# Side-chain swaps in a minibinder against an Escherichia LprI family protein

Target, a lysozyme inhibitor LprI family protein from Escherichia (possibly one domain of it): MQLRAQEQAKYEAEKQIERQAQLQPQKADNLDQSRMAFANADSDLSTVWSKLTPAKKKDLLPSQRQWIKTKDAMCGKVSMQGTDAEVKKMVDCQTQMTLSRIAFLRNQ

Starting minibinder, 75 residues: QTLAKKFADEATKKPSRSIGDLFREFLKAKKKLTKILKKEGKSAKEIEESVEELKEAMIENQKKYYKENGLDYDF

This is the structural model for those sequences.
Amino acid sequence: MQLRAQEQAKYEAEKQIERQAQLQPQKADNLDQSRMAFANADSDLSTVWSKLTPAKKKDLLPSQRQWIKTKDAMCGKVSMQGTDAEVKKMVDCQTQMTLSRIAFLRNQ
Amino acid sequence: QTLAKKFADEATKKPSRSIGDLFREFLKAKKKLTKILKKEGKSAKEIEESVEELKEAMIENQKKYYKENGLDYDF
């Protein structure tokens, strides 16, 4: 009875190790997905800005510059350096602020 | 010159003007580098180390470009 309980405990430990190993590649994919989402949002922002008339760009430029400073202060500047967790947190924050700004500019 | 550094040089041949573009170039280079190293039978650890070298070399190439052209580099 005790031997069978030890065998079951060993089996469950081996299954947990396999689950952790499978999760490791998924974490790396999540950061890469976050980087691509930011790259897409950044490109979309540039496109939305480029389609504004020269008069609208002139009117909005001071607020756009202030928005950049606010975004960097809140999220941290976009960087490739740092731990994966630190980079993902910063990149996701940057992406969300960028998507919100895109929505604002599209209504201008 | 390592394969990672070769790919970094190619990926930064036209320096990125935005961090989004740099991310995009990094992910493209990483995919190519990883595919070759897997074909060569490299371990997951060896591939991870090579990808880190790629990232560091790309950052260094960008810093060098901006310094040589009198530009501020902050990504």

The target site combined helical residues, including Asp32, Arg35, Met36, Phe38, Ala39, Asn40, Asp42, Ser43 and Val91, with a loop from Val78 to Gly82. The binder faced it mainly with helix 2, assisted by helix 3.

Every structure and binding effect here was predicted by computation, not measured. Each candidate was built from the running best and compared with it.

## 1. Leu27Pro and Ile59Leu

Binder Leu27 lay against target Asp32, Arg35 and Met36, and Ile59 against target Met80. Together, the swaps were expected to reduce affinity sharply. No reliable pose emerged, possibly because proline disrupted helix 2.

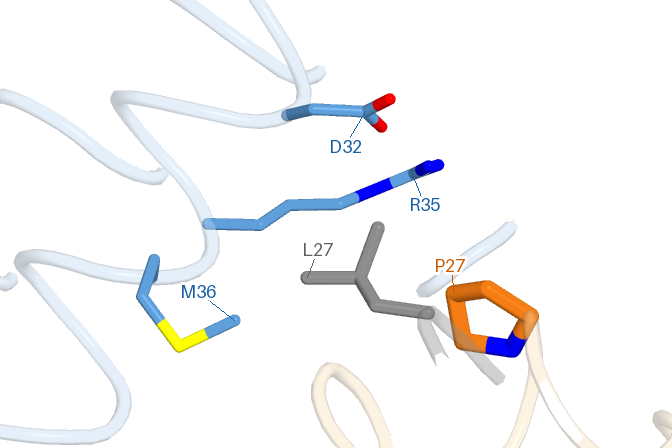
Leu27Pro near target Asp32, Arg35 and Met36, with the old side chain gray, the new one orange and target residues blue. The close-ups each come from a single predicted structure, whose polar contacts are dashed; the description keeps to bonds found in a majority of the models.

## 2. Lys30His

Binder Lys30 formed a salt bridge with target Asp32. With histidine, the modelled interaction became much weaker, and the binder's placement was uncertain. Shorter and mostly neutral, histidine probably could not replace that charge pairing.

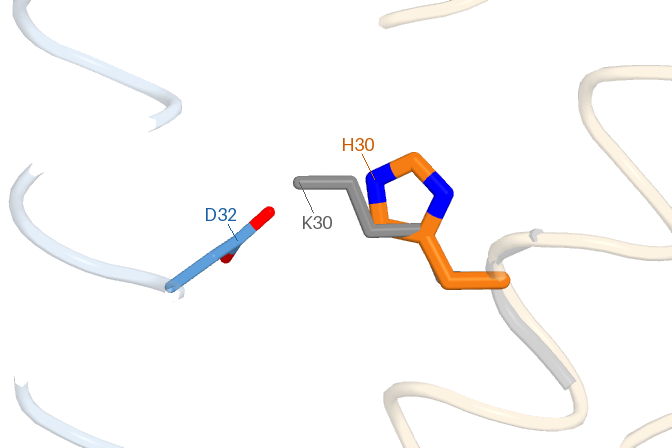
Lys30His, laid onto the earlier pose, near target Asp32.

## 3. Pro15Tyr and Leu27Asn

Binder Pro15 sat in a loop without steady target contact, while Leu27 met target Asp32, Arg35 and Met36. The modelled interaction weakened. Tyr15 found no lasting partner, Asn27 only grazed Asp32 and Met36, and the pose shifted. A polar amide may have covered this patch poorly.

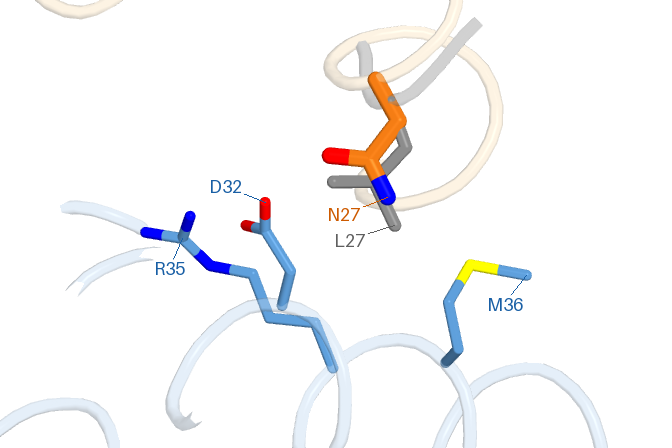
Leu27Asn beside target Asp32, Arg35 and Met36.

## 4. Leu27Val and Glu60Lys

Binder Leu27 covered target Asp32, Arg35 and Met36; Glu60, on helix 3, had no steady target partner. This pair was expected to enhance affinity and became the running best. Val27 kept leucine's partners, Lys60 stayed out of contact, and binder Arg24 now reached Met36. Compact valine may have seated the helix better, although Lys60 could have contributed indirectly.

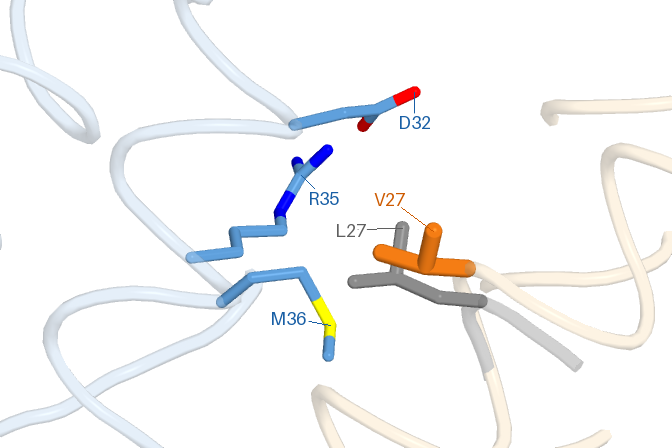
Leu27Val with target Asp32, Arg35 and Met36.

## 5. Ile19Leu and Arg24Met

Binder Ile19 touched target Phe38 and Val78. Binder Arg24 lay along target Met36 and Ala39, hydrogen bonding to Asn40 and the Ala39 backbone. The modelled interaction got far weaker. Leu19 retained only Val78, and Met24 only Met36. Losing arginine's hydrogen bonds was a plausible cause, though neither swap was isolated.

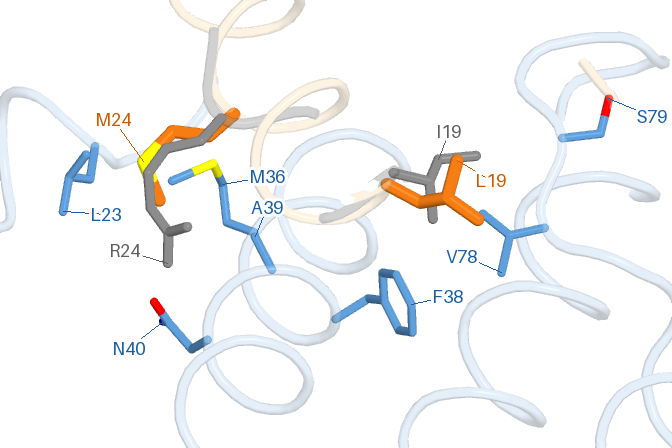
Arg24Met and Ile19Leu among target residues including Met36, Phe38, Ala39, Asn40 and Val78.

## 6. Val27Met

Binder Val27 rested on target Asp32, Arg35 and Met36. Methionine was expected to reduce affinity substantially. It missed Arg35, and binder Phe23 lost target Ser79, suggesting that the longer side chain disturbed the neighbouring fit.

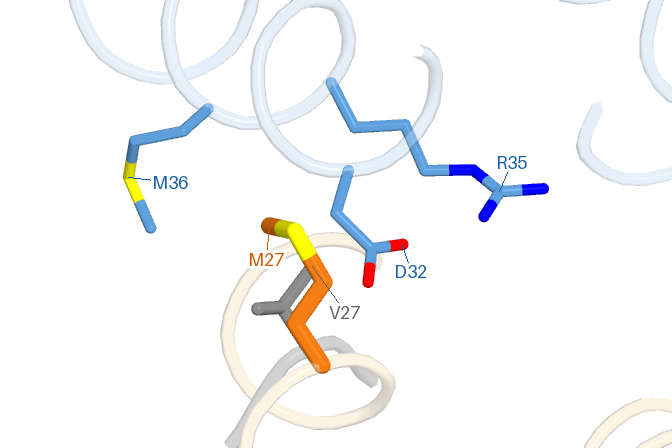
Val27Met facing target Asp32, Arg35 and Met36.

## 7. Gly20Ser

Binder Gly20, on helix 2, only brushed target Phe38, Ala39 and Asp42. Serine made the modelled interaction much stronger and joined Val27 and Lys60 in the running best. Ser20 nestled against Ala39 and hydrogen bonded to Asp42, while binder Arg24 gained a hydrogen bond to target Ser43. The small hydroxyl apparently filled a gap beside an available acceptor.

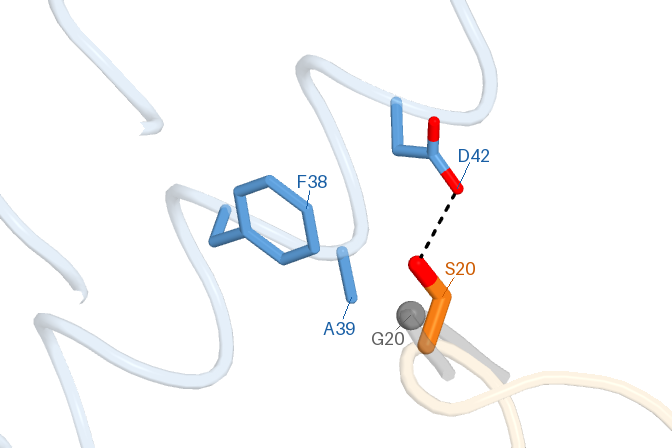
Gly20Ser next to target Phe38, Ala39 and Asp42.

## 8. Phe26Glu

Binder Phe26 leaned on target Arg35 and Met80. A steep reduction in affinity was expected with glutamate, and no dependable pose was found. Any attraction to Arg35 seemingly could not compensate for removing the ring's nonpolar surface.

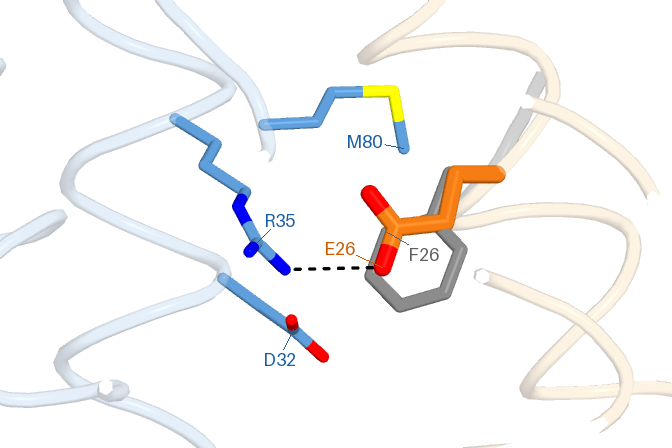
Phe26Glu near target Asp32, Arg35 and Met80.

## 9. Leu22Val and Arg24Lys

Binder Leu22 touched target Met80. Binder Arg24 contacted target Met36 and hydrogen bonded to Asn40, Ser43 and the Ala39 backbone. The modelled interaction weakened greatly. Val22 still reached Met80, and Lys24 touched Met36 and Ala39 but made none of those hydrogen bonds. Their loss probably explained part of the decline.

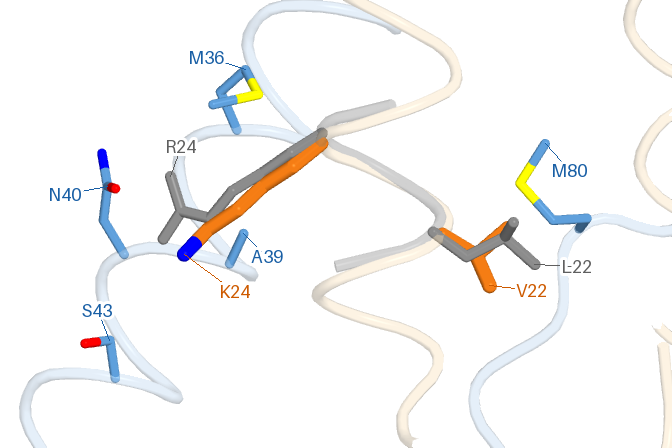
Arg24Lys and Leu22Val with target Met36, Ala39, Asn40, Ser43 and Met80.

## 10. Phe23Tyr and Phe26Met

Binder Phe23 sat among target Arg35, Phe38, Ser79, Met80 and Val91, with Phe26 alongside on Arg35 and Met80. These swaps were expected to reduce affinity heavily. Tyr23 gained a hydrogen bond to the Ser79 backbone, but Met26 and binder Val27 both lost Arg35. The new bond may not have offset the poorer packing.

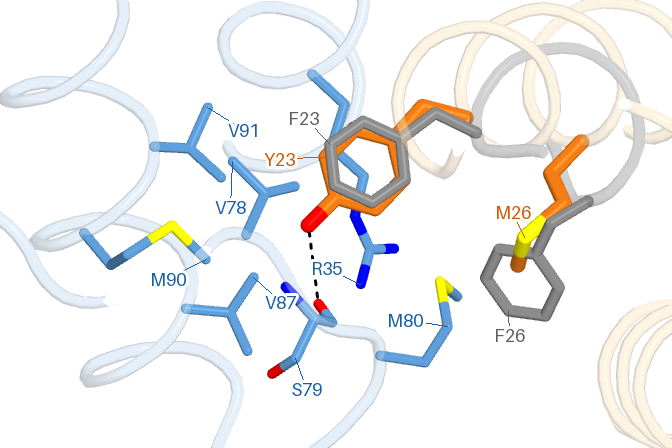
Phe23Tyr and Phe26Met amid target residues including Arg35, Ser79, Met80 and Val91.

## 11. Ser20Leu and Phe26Met

Binder Ser20 touched target Ala39 and hydrogen bonded to Asp42; Phe26 contacted target Arg35 and Met80. The modelled interaction was far weaker, with no trustworthy pose. Leucine lacked the hydroxyl and may have been too bulky, though Met26 could also have been responsible.

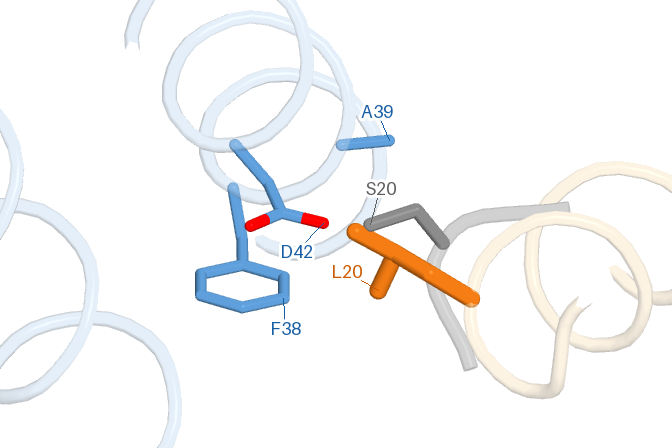
Ser20Leu, laid onto the earlier pose, beside target Phe38, Ala39 and Asp42.

## 12. Phe23Leu

The ring of binder Phe23 spanned target Arg35, Phe38, Ser79, Met80 and Val91. With leucine, the modelled interaction got much weaker. Leu23 no longer reached Ser79 or Val91, so it probably underfilled the pocket despite being hydrophobic.

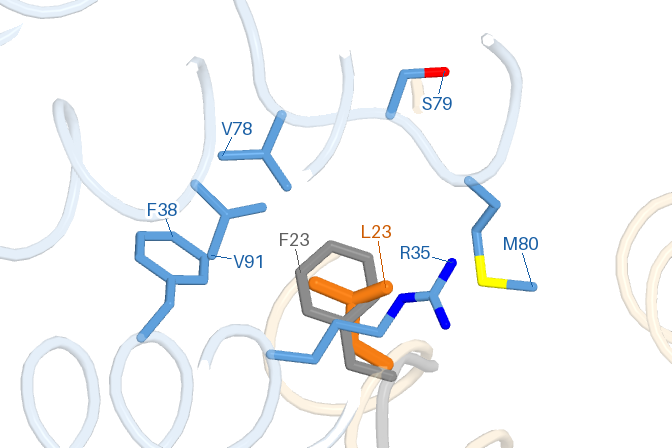
Phe23Leu among target Arg35, Phe38, Val78, Ser79, Met80 and Val91.

## 13. Phe23Met and Val27Ala

Binder Phe23 occupied that same pocket, and Val27 met target Asp32, Arg35 and Met36. The combination was expected to reduce affinity. Met23 lost target Ser79 but kept Val91, while Ala27 lost Arg35. Methionine's reach may explain why the setback was milder than with Leu23, although the second swap clouded the comparison.

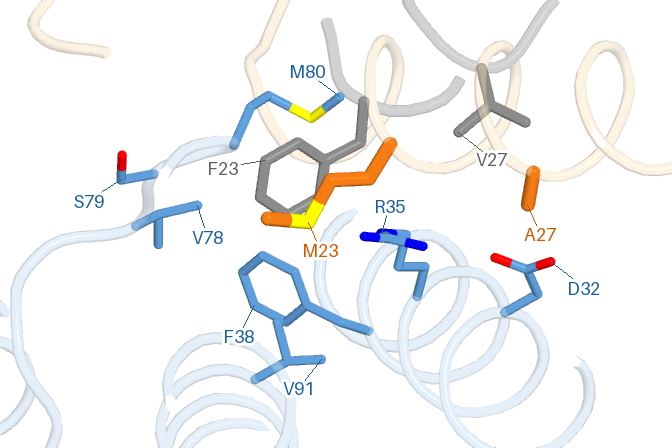
Phe23Met and Val27Ala with target residues including Asp32, Arg35, Phe38, Met80 and Val91.

## 14. Arg24Tyr

Binder Arg24 stretched over target Met36 to hydrogen bond with Asn40, Ser43 and the Ala39 backbone. Tyrosine left the modelled interaction much weaker. It touched only Met36, its rigid ring presumably unable to follow arginine's path to the polar groups.

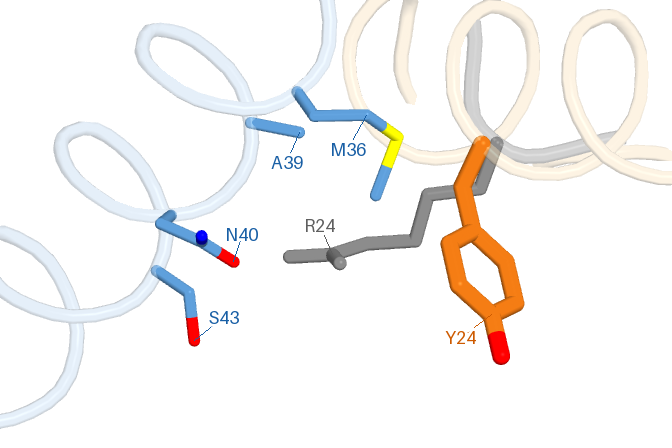
Arg24Tyr beside target Met36, Ala39, Asn40 and Ser43.

## 15. Leu22Trp and Lys55Ile

Binder Leu22 and Lys55, from helices 2 and 3, both bordered target Met80. A large drop in affinity was expected for this candidate. Both replacements still touched Met80, but binder Ile19 and Phe23 lost target Ser79, and Val27 lost target Arg35. The new shapes may have nudged helix 2 out of place.

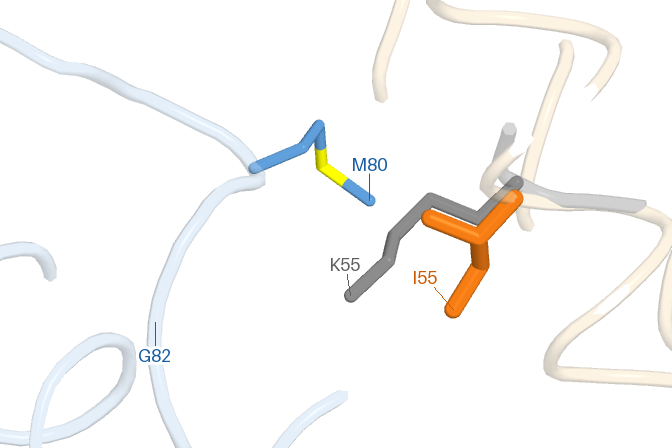
Lys55Ile near target Met80 and Gly82.

## 16. Arg24Lys

Binder Arg24 supplied hydrogen bonds to target Asn40, Ser43 and the Ala39 backbone. With lysine as the only swap, the modelled interaction weakened. Lys24 lay against target Met36 and Ala39 without those bonds, suggesting that positive charge could not replace arginine's branched guanidinium group. Candidate 9 had fallen further, so Leu22Val probably carried its own cost.

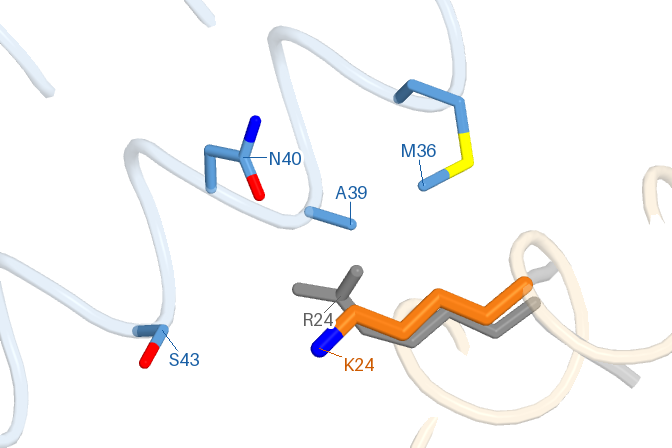
Arg24Lys with target Met36, Ala39, Asn40 and Ser43.

## 17. Lys30Phe

Binder Lys30 paired with target Asp32 while sitting near the like charge of Arg35. Phenylalanine was expected to reduce affinity considerably. Its ring touched Asp32, Arg35 and target Met36, but the pose shifted and binder Ser20 lost its hydrogen bond to target Asp42. As with histidine, the missing salt bridge probably mattered.

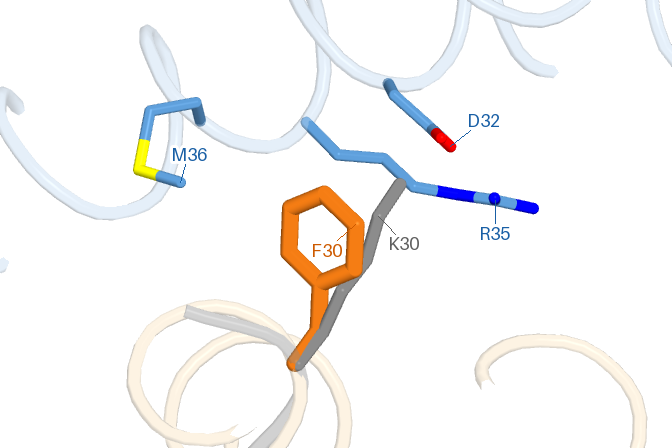
Lys30Phe near target Asp32, Arg35 and Met36, with the old binder laid onto the new pose.

## 18. Ile59Leu

Binder Ile59 rested against target Met80. The modelled interaction was essentially unchanged, and the running best kept isoleucine. Leu59 made the same contact with a similar nonpolar side chain. This pointed toward proline as the trouble in candidate 1, albeit in a different background.

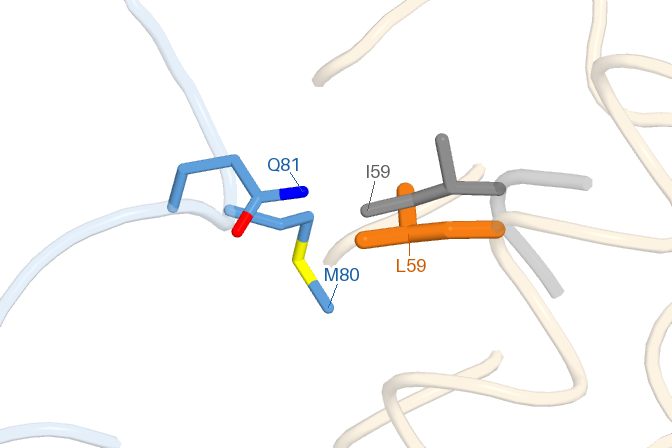
Ile59Leu beside target Met80 and Gln81.

## 19. Phe23His and Lys30Glu

Binder Phe23 filled the pocket between target Phe38 and Met80, and Lys30 bridged to target Asp32. The modelled interaction weakened drastically, leaving no credible pose. Histidine brought polarity into a largely nonpolar pocket, and glutamate may have repelled Asp32; either could have been enough.

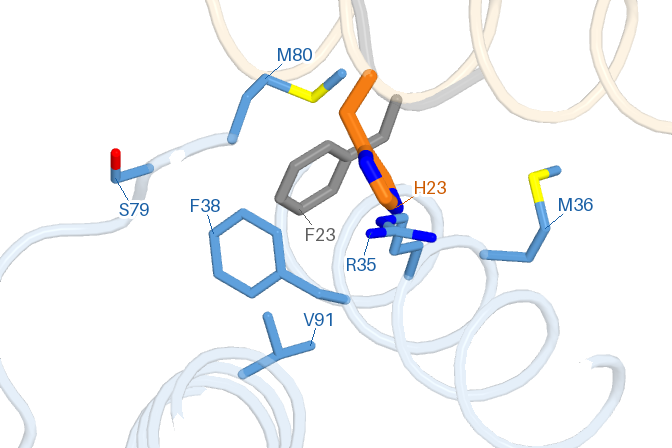
Phe23His, laid onto the earlier pose, among target Arg35, Met36, Phe38, Ser79, Met80 and Val91.

## The best design

Candidate 7 was the overall best, carrying Gly20Ser, Leu27Val and Glu60Lys. Its interface was confidently predicted, and its modelled interaction was much stronger than the starting design's.

Final sequence: QTLAKKFADEATKKPSRSISDLFREFVKAKKKLTKILKKEGKSAKEIEESVEELKEAMIKNQKKYYKENGLDYDF

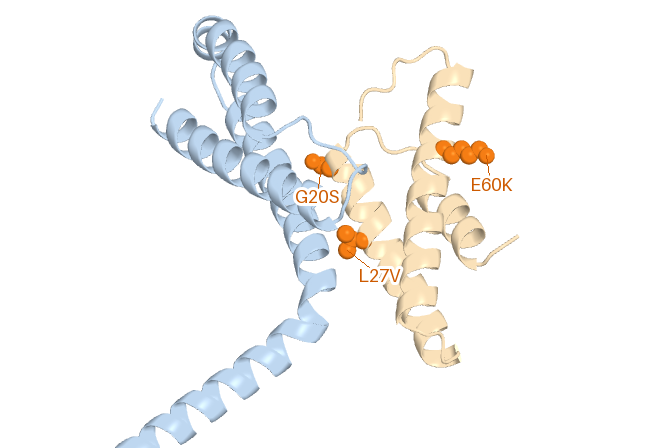
The final complex, with the target pale blue, the binder pale orange and side chains that differ from the start as orange spheres.

## What this target wants from a binder

The predictions favored a hydrophobic center on helix 2. Binder Phe23 filled the pocket formed by target Arg35, Phe38, Ser79, Met80 and Val91, while Phe26 covered Arg35 and Met80. Binder Leu22, Lys55 and Ile59 also surrounded Met80, with leucine tolerated at 59, and Ile19 met the target loop. At binder position 27, compact valine suited the patch of target Asp32, Arg35 and Met36, though it arrived together with Lys60.

Around that center, the predictions favored specific polar partners: a small hydroxyl at binder position 20 for target Asp42, arginine at 24 for target Asn40, Ser43 and the Ala39 backbone, and lysine at 30 for target Asp32.

They disfavored replacing either central phenylalanine, giving up the salt bridge, lengthening position 27 to methionine, or exchanging Arg24 even for lysine. Proline at 27 and bulk at 20 or 22 also looked risky, though each was tried only alongside another swap.